# Editing a minibinder against SH3 domain-binding glutamic acid-rich-like protein

The target is SH3 domain-binding glutamic acid-rich-like protein.

Target sequence: MVIRVFVASSSGSVAIKKRQQDIVRFLEANKIDFEQVDITMSEEQRRWMYKNIPQDKLPAQGNPLPPQIFSNDEYCGDYDSFFESKESNTVFTFLRLKSN

Starting binder sequence: PPPTKEEFREAFVRAFVEQNRELLEELRRRAEESPEAREYLEELMEGQPEAADDHYELIREKLGGGEEGYERTLEHVRFAKSLAEADLREFLRR

Predicted complex (target, then binder):
């Protein structure tokens, strides 16, 4: 099992960059194995991300924004979901790790 | 012929501003009364030339830098601008 964090390596958005960094730093600090998947430089990975987010989790308008978190091919959530899971002490469950 | 780093940066920032004129005008209006919007505006605008430089350097480093590398950069530039625009729209929606 591997956590995959879909990120934009360049976006012109400090807000997106900060959200991405917050996730990555959390995973590193907790020694959780993960890989970053860049959607800026790979149309294939971008399309995979869009296709594999459940329909009911897509935004009402436009495309979902990075970062997006998967456990293998299973969608975990976006930054807001990740943040809420930290606030409610359920982040390991959110990441599909053994605490659940 | 491929532009210089500075020519690329100027074109990148100009295109962002022109393509998002109405959204940026709304953001500027909010920034007059909202410290949060003012900070967002400052960070957004400071981020554009930085993103342009990052893309230019990445292309030079990974793709050999020629005319074909420049065209690939344009594809990535369009995507990067779409992300910044989408985040700006979401910010203003709130």
């Amino acid at each position: 099992m591997v956590i995959r964090v879909f990120v934009a390596s360049s976006s012109g958005s400090v807000a997106i960059k900060k959200r991405q960094q917050d996730i990555v730093r959390f995973l590193e600090a907790n020694k959780i194995d993960f890989e970053q998947v860049d959607i800026t430089m790979s149309e294939e990975q971008r399309r995979w991300m869009y296709k594999n987010i459940p329909q009911d989790k897509l935004p009402a308008q436009g495309n979902p924004l990075p970062p997006q978190i998967f456990s293998n091919d299973e969608y975990c959530g976006d930054y807001d979901s990740f943040f809420e899971s930290k606030e409610s002490n359920t982040v390991f469950t959110f990441l599909r790790l053994k605490s659940n | 012929p491929p532009p210089t780093k500075e020519e690329f940066r100027e074109a990148f920032v100009r295109a962002f501003v022109e393509q998002n004129r109405e959204l940026l005008e709304e953001l500027r209006r909010r920034a007059e009364e909202s410290p949060e919007a003012r900070e967002y505006l400052e960070e957004l605008m400071e981020g554009q030339p930085e993103a342009a430089d990052d893309h230019y350097e990445l292309i030079r480093e990974k793709l050999g830098g020629g005319e074909e590398g420049y065209e690939r950069t344009l594809e990535h530039v369009r995507f990067a601008k779409s992300l910044a625009e989408a985040d700006l729209r979401e910010f203003l929606r709130r």

All structures and binding effects here are computed, so experiments might show something different.

## Step 1: A51L/L83F

A51L/L83F underperforms the starting design in silico. Binder Leu51 packs against target Ser10, Ser11 and Gly12, a loop that alanine only grazes. Binder Phe83 keeps leucine's contacts with target Ser11 and Pro66 and adds Ala8 and Ile39. However, the hydrogen bond to target Ser10 passes from binder His55 to Asp54, and binder Ala80 leaves target Ser11. The extra bulk may shift the binder along this loop.

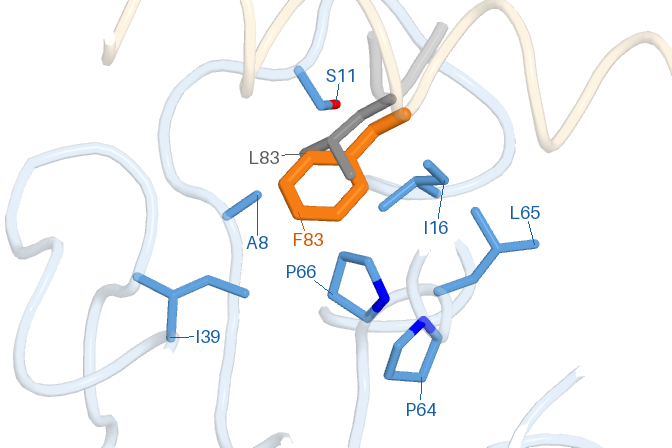
L83F near target Ala8, Ser11, Ile39 and Pro66, with the old side chain in gray, the new in orange and target residues in blue. Only one of the repeated predictions is pictured each time, with dashes for its possible hydrogen bonds; the text follows the consensus of the predictions, so the two can differ.

## Step 2: F79H/L83H

F79H/L83H is predicted to be highly damaging. In the starting design, binder Phe79 lies against target Ile39, Thr40 and Arg46, and binder Leu83 against target Ser11 and Pro66. The variant cannot be placed reliably, but polar histidines plausibly suit this partly hydrophobic surface poorly.

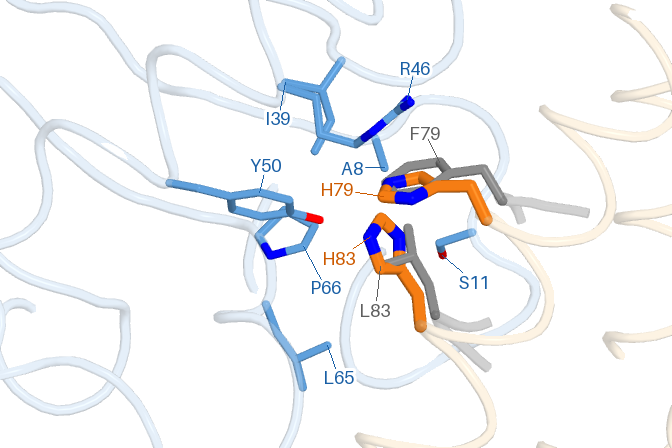
F79H/L83H with target Ser11, Ile39, Arg46 and Pro66.

## Step 3: F8L/H76F

With F8L/H76F, predicted affinity increases, making this the best design so far. Binder position 8 has no lasting target contact before or after. Binder His76 touches target Thr40 and Met41 and hydrogen-bonds to the Thr40 backbone, whereas Phe76 rests on Met41 alone. Binder Asp54 also replaces His55 as the partner of target Ser10.

A nonpolar ring pairs well with methionine's flexible, sulfur-containing side chain, which may explain the gain, although an effect of F8L on the binder's fold cannot be excluded. Both edits are carried forward.

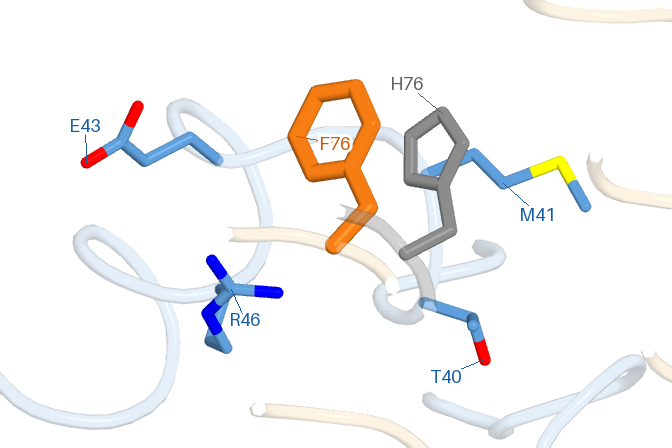
H76F beside target Thr40, Met41 and Arg46.

## Step 4: L83Y/A86F

The predicted effect of L83Y/A86F is strongly negative. Beforehand, binder Leu83 sits against target Ser11 and Pro66, and binder Ala86 just reaches target Leu65. The variant has no dependable bound structure. Two aromatic rings on the same face of the third helix may need more room than the target leaves.

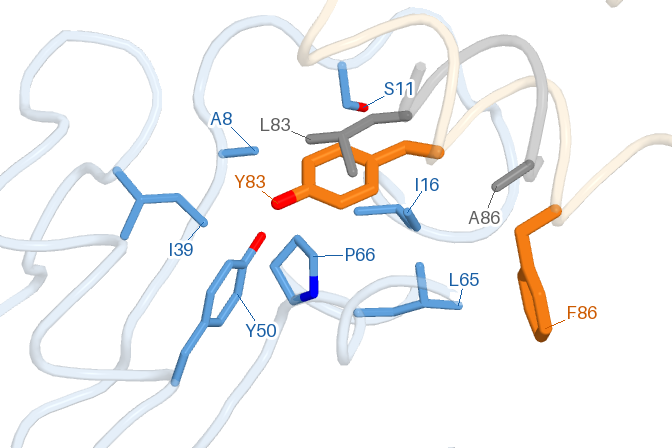
L83Y/A86F with target Ser11, Leu65 and Pro66.

## Step 5: Y40I/Q48S

Predicted affinity decreases sharply with Y40I/Q48S. In the best design so far, binder Tyr40 has no stable target contact, while binder Gln48 hydrogen-bonds to the backbone of target Gly12. Serine may be too short to make that bond, but the variant's placement is too uncertain to tell.

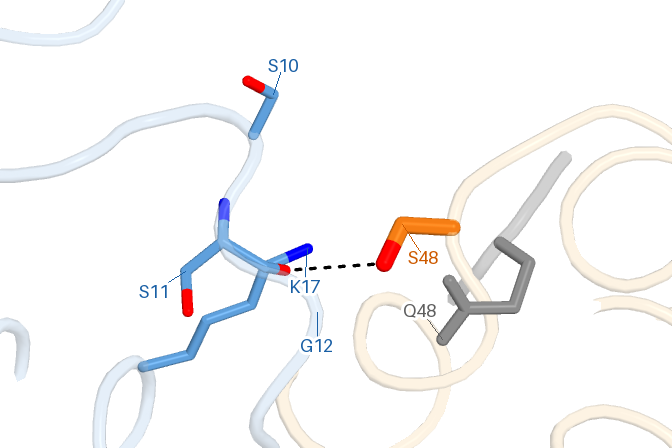
Q48S near target Ser10, Ser11, Gly12 and Lys17.

## Step 6: V77I/F79L

V77I/F79L is predicted to be strongly deleterious. Binder position 77 stays out of steady contact. Binder Leu79 only skims target Ile39, Thr40 and Arg46, which phenylalanine covers, and binder Asp54 loses its hydrogen bond to target Ser10. This suggests that hydrophobicity alone is insufficient at position 79 and that the broad, flat ring matters.

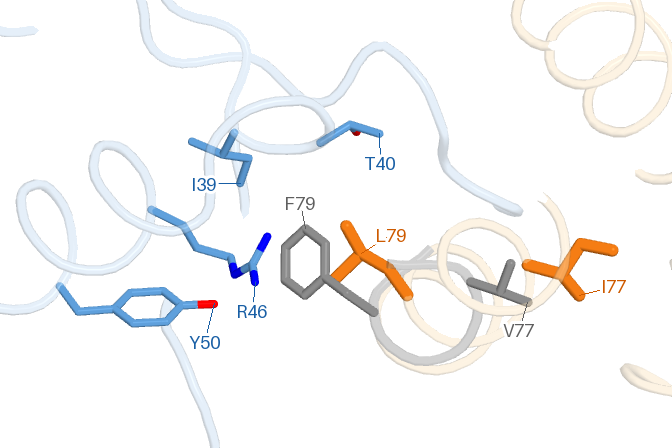
V77I/F79L with target Ile39, Thr40, Arg46 and Tyr50.

## Step 7: F76K/A84N

In silico, F76K/A84N underperforms by a wide margin. Binder Lys76 makes only glancing contact with target Thr40 and Met41, and binder Asn84 loses alanine's close fit against target Gly12. The hydrogen bond from binder Asp54 to target Ser10 also disappears. A charge beside methionine, a larger residue against the loop, or both could be responsible.

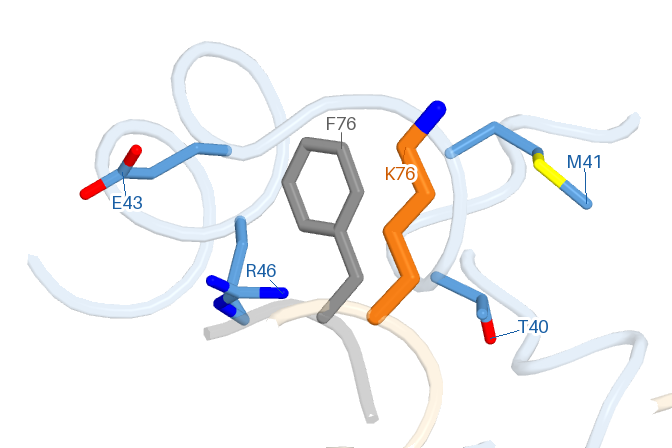
F76K beside target Thr40, Met41, Glu43 and Arg46.

## Step 8: F76T/L83Y

F76T/L83Y brings a large decrease in predicted affinity. Binder Thr76 still meets target Met41 and adds Thr40. Binder Tyr83 keeps target Pro66 and gains Ala8, Ile39 and Leu65, but gives up Ser11. As in step 1, an aromatic residue at 83 reaches more of the target in a design that fares worse, so leucine may simply fit better, though the loss of the ring at 76 could also contribute.

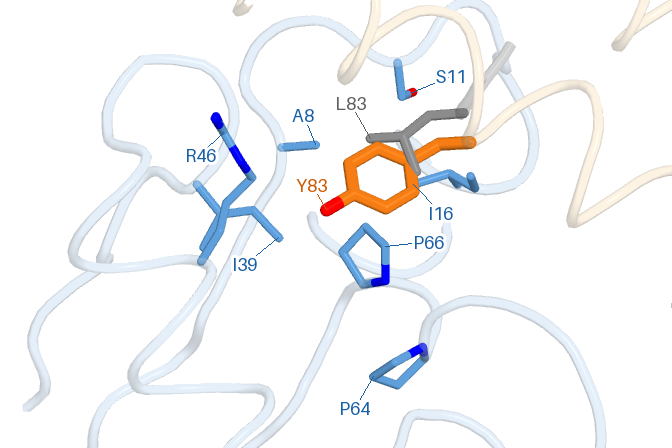
L83Y among target Ala8, Ser11, Ile39 and Pro66.

## Step 9: L44M/H55W

L44M/H55W is predicted to be very damaging. Binder Met44, like the leucine it replaces, only brushes the target around Gly12. Binder Trp55 packs against target Thr40, whereas His55 has no steady partner in the best design so far. These contacts do not explain the loss.

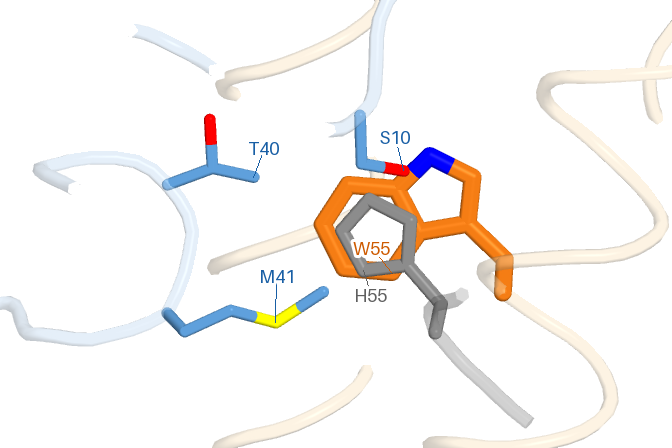
H55W with target Ser10, Thr40 and Met41.

## Step 10: L44Y/A51S

L44Y/A51S is predicted to be neutral and is not carried forward. Both original residues make only marginal contact. Binder Tyr44 now packs against target Val14, and binder Ser51 hydrogen-bonds to the backbone of target Ser10. Binder Gln48 and His55 also settle onto target Gly12 and Ser10, respectively. The cost of stripping water from polar groups may offset these added contacts.

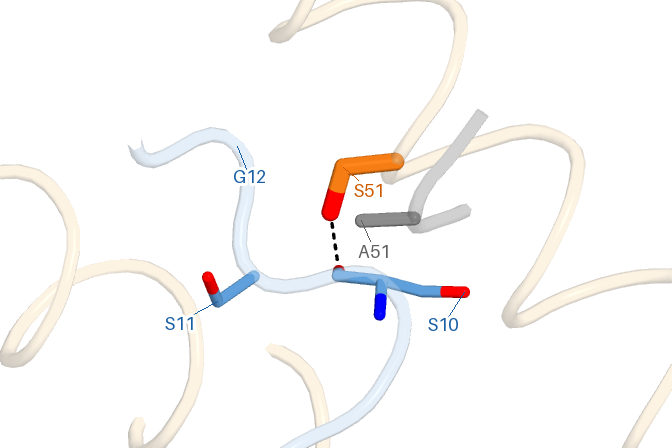
A51S next to target Ser10, Ser11 and Gly12.

## Step 11: Q48M/L58F

For Q48M/L58F, the predicted effect is negative. Binder position 58 contacts target Met41 as either leucine or phenylalanine. Binder Met48 lacks glutamine's amide and loses the hydrogen bond to the backbone of target Gly12. That is a plausible cause, consistent with step 5, although neither step changes position 48 alone.

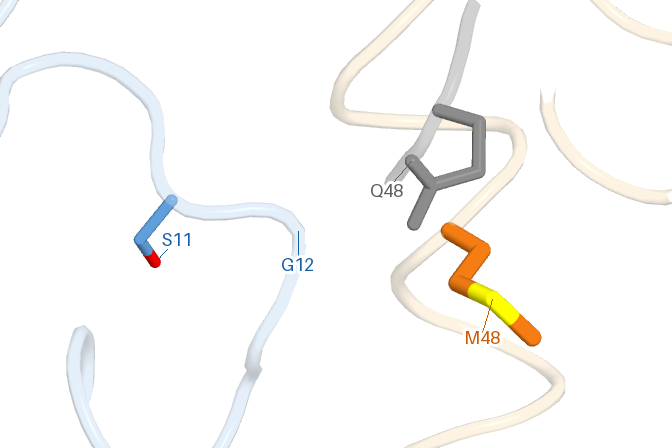
Q48M beside target Ser11 and Gly12.

## Step 12: D54W/A80H

Predicted affinity decreases steeply with D54W/A80H. Binder Trp54 lies against target Ser9 and Ser10 without aspartate's hydrogen bond. Binder His80 bonds to target Ser10 instead, but trades alanine's contact with Ser11 for Gly12. Binder Leu83 moves from target Ser11 to Ile16. The larger side chains may keep this target loop from nestling against the binder's third helix.

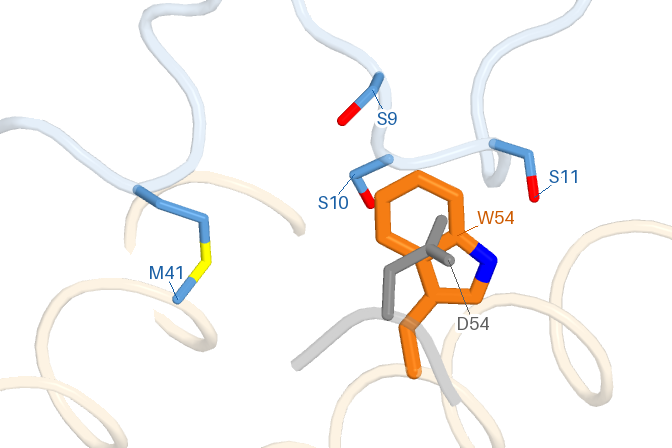
D54W near target Ser9, Ser10, Ser11 and Met41.

## Step 13: G47L/A51F

G47L/A51F greatly underperforms the best design so far in silico. Where glycine and alanine hardly reach the target, binder Leu47 contacts target Gly12 and Val14, and binder Phe51 contacts target Ser10 and Ser11. Binder Leu83 gains target Ile16, but binder Asp54 and Ala80 lose their packing against target Ser10 and Ser11, respectively. Again, bulk around this loop appears to displace existing contacts.

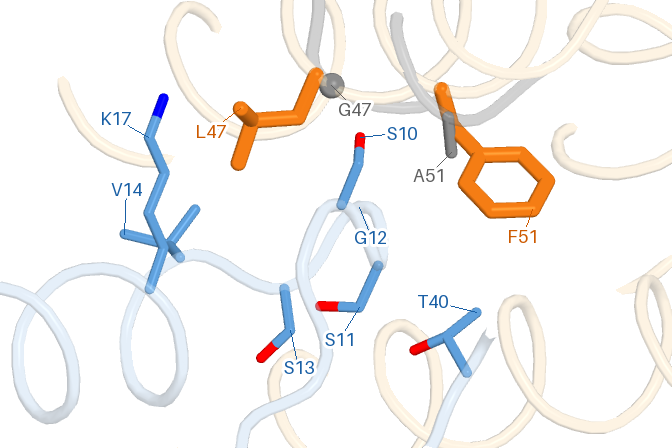
G47L/A51F along target Ser10, Ser11, Gly12 and Val14.

## Step 14: F12M/A84G

F12M/A84G is predicted to be severely deleterious, and no reliable complex emerges. Beforehand, binder Phe12 makes no lasting target contact and binder Ala84 rests on target Gly12. Glycine removes that methyl group and tends to destabilize helices, while F12M could disturb the binder's own packing.

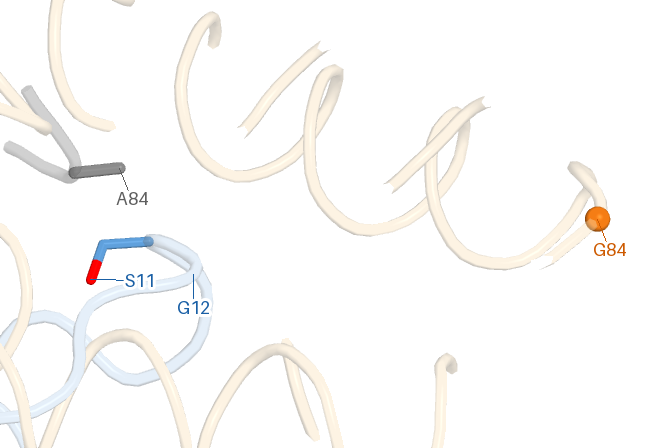
A84G near target Ser11 and Gly12, with the variant superimposed on the earlier design's pose.

## Step 15: G47N/P49Q

G47N/P49Q is predicted to be beneficial, and both edits join F8L/H76F in the best design so far. Binder Gly47 only grazes target Gly12, whereas Asn47 packs against it and hydrogen-bonds to the backbone of target Ser13. Binder Gln48 and His55 gain packing against target Gly12 and Ser10, respectively.

A compact amide may suit the loop's exposed backbone better than the leucine of step 13. Binder position 49 has no steady target contact either way, but replacing proline could ease the shape of the second helix, so either edit may contribute.

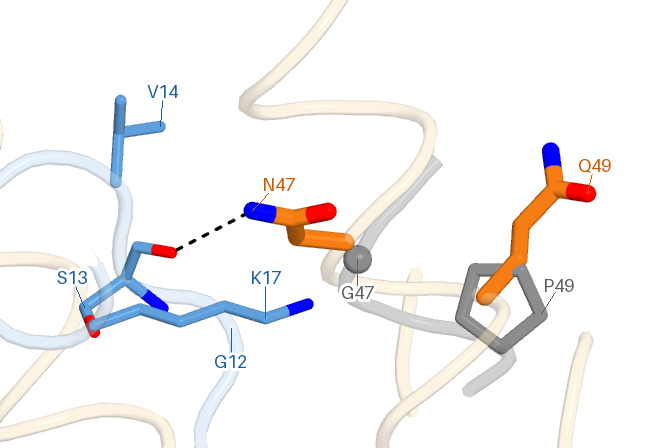
G47N/P49Q with target Gly12, Ser13, Val14 and Lys17.

## Step 16: I59T/E90H

With I59T/E90H, predicted affinity decreases. Binder Glu90 forms a salt bridge with target Arg19, which the mostly uncharged His90 scarcely contacts. Losing that charge pair is a likely cost. Binder position 59 has no consistent target partner, though threonine there could weaken the helix.

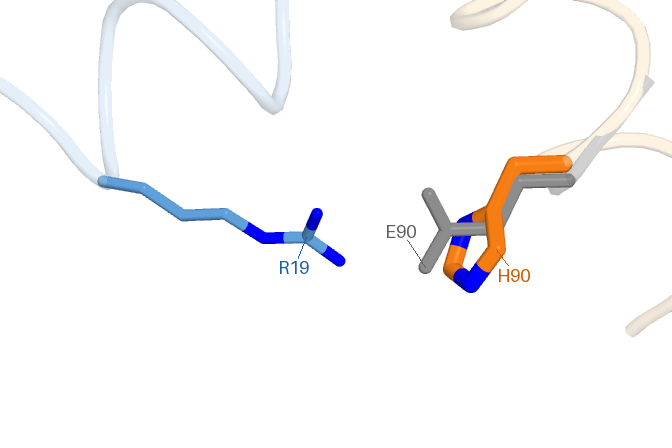
E90H opposite target Arg19.

## Step 17: Y40F/E90I

Y40F/E90I has a strongly negative predicted effect. Binder Tyr40 by now packs against target Val14, and phenylalanine does the same. Binder Ile90 loses the salt bridge to target Arg19 and merely brushes Leu65, while binder Leu83 gains target Ile16. Together with step 16, this points to a role for the acid at 90, although the missing tyrosine hydroxyl may matter too.

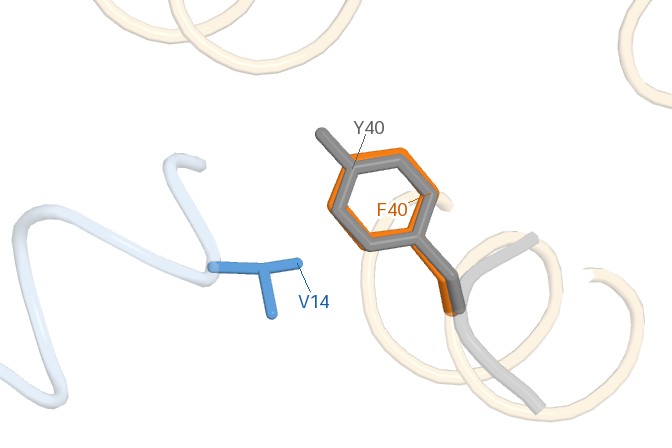
Y40F beside target Val14.

## Step 18: E43W/F76V

E43W/F76V is predicted to be highly damaging, and the variant's position on the target is uncertain. Binder Glu43 touches target Val14 and forms a salt bridge with target Lys18, which tryptophan cannot reproduce. At binder position 76, valine offers target Met41 less surface than phenylalanine and is less favorable in a helix. Either edit could account for the loss.

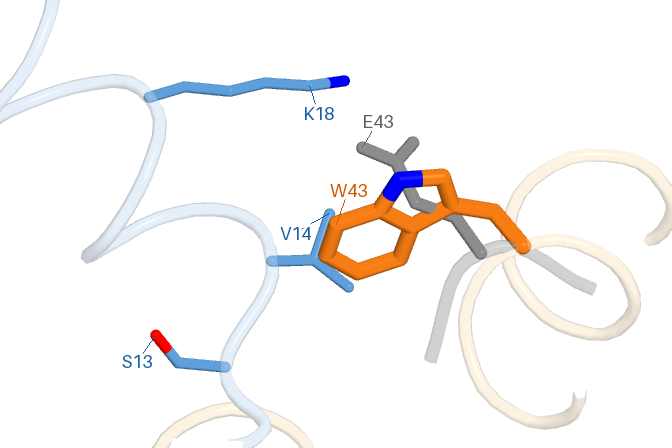
E43W near target Ser13, Val14 and Lys18, with the variant overlaid on the earlier design's pose.

## Step 19: H55L/F76N

H55L/F76N is predicted to be tolerated, with essentially no change, and is not kept. Binder Leu55 contacts target Ser10 as histidine does. Binder Asn76 retains target Met41, adds Thr40, and hydrogen-bonds to the Met41 backbone and to target Arg46. These polar bonds may make up for the missing ring, unless Leu55 supplies the compensation.

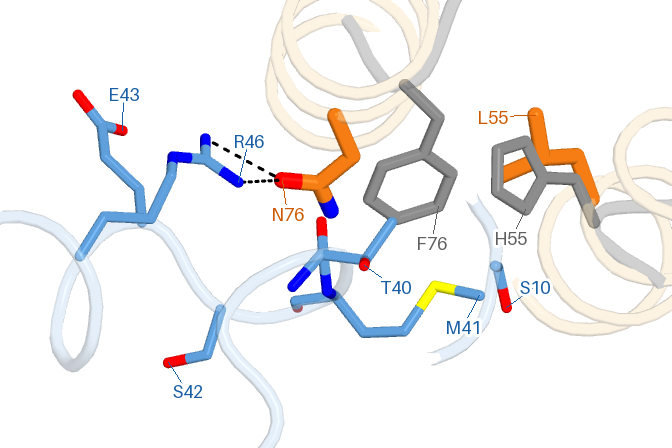
H55L/F76N with target Ser10, Thr40, Met41 and Arg46.

## The final design

The best design overall comes from step 15 and carries F8L/G47N/P49Q/H76F. It far outperforms the starting design in silico, and its interface is predicted with confidence.

Final binder sequence: PPPTKEELREAFVRAFVEQNRELLEELRRRAEESPEAREYLEELMENQQEAADDHYELIREKLGGGEEGYERTLEFVRFAKSLAEADLREFLRR

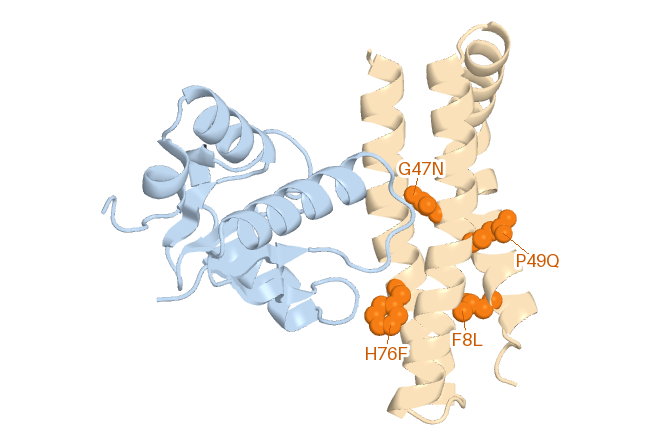
The final complex, with the target in pale blue, the binder in pale orange and the side chains that differ from the start as orange spheres.

## What this target wants from a binder

The predicted interface runs along the binder's second and third helices. Because every step pairs two edits, preferences at single positions are inferences.

Around the target loop from Ser10 to Val14, the predictions favor amides that bond to the backbone, as binder Asn47 and Gln48 do, and small side chains at binder positions 51, 80 and 84. Binder Asp87, never edited, hydrogen-bonds to the backbone of target Val14, Ala15 and Ile16, while binder Tyr40, Glu43 and Leu44 pack around target Val14.

On the target surface spanning Ile39, Met41 and Pro66, they favor binder Phe79, Leu83 and Phe76. A hydrogen-bonding asparagine at 76 is a comparable alternative when paired with Leu55. They also favor keeping binder Glu43 and Glu90 opposite target Lys18 and Arg19, and binder Glu50 makes a similar salt bridge with target Lys17.

The predictions argue against bulky residues at binder positions 51, 54 and 80, tryptophan at 55, aromatic rings at 83, and lysine, threonine or valine at 76. They also disfavor giving up the ring at 79, the amide at 48 or the acids at 43 and 90. Extra contacts from larger side chains often accompany lower predicted affinity, particularly when the binder's packing against target Ser11 is disturbed.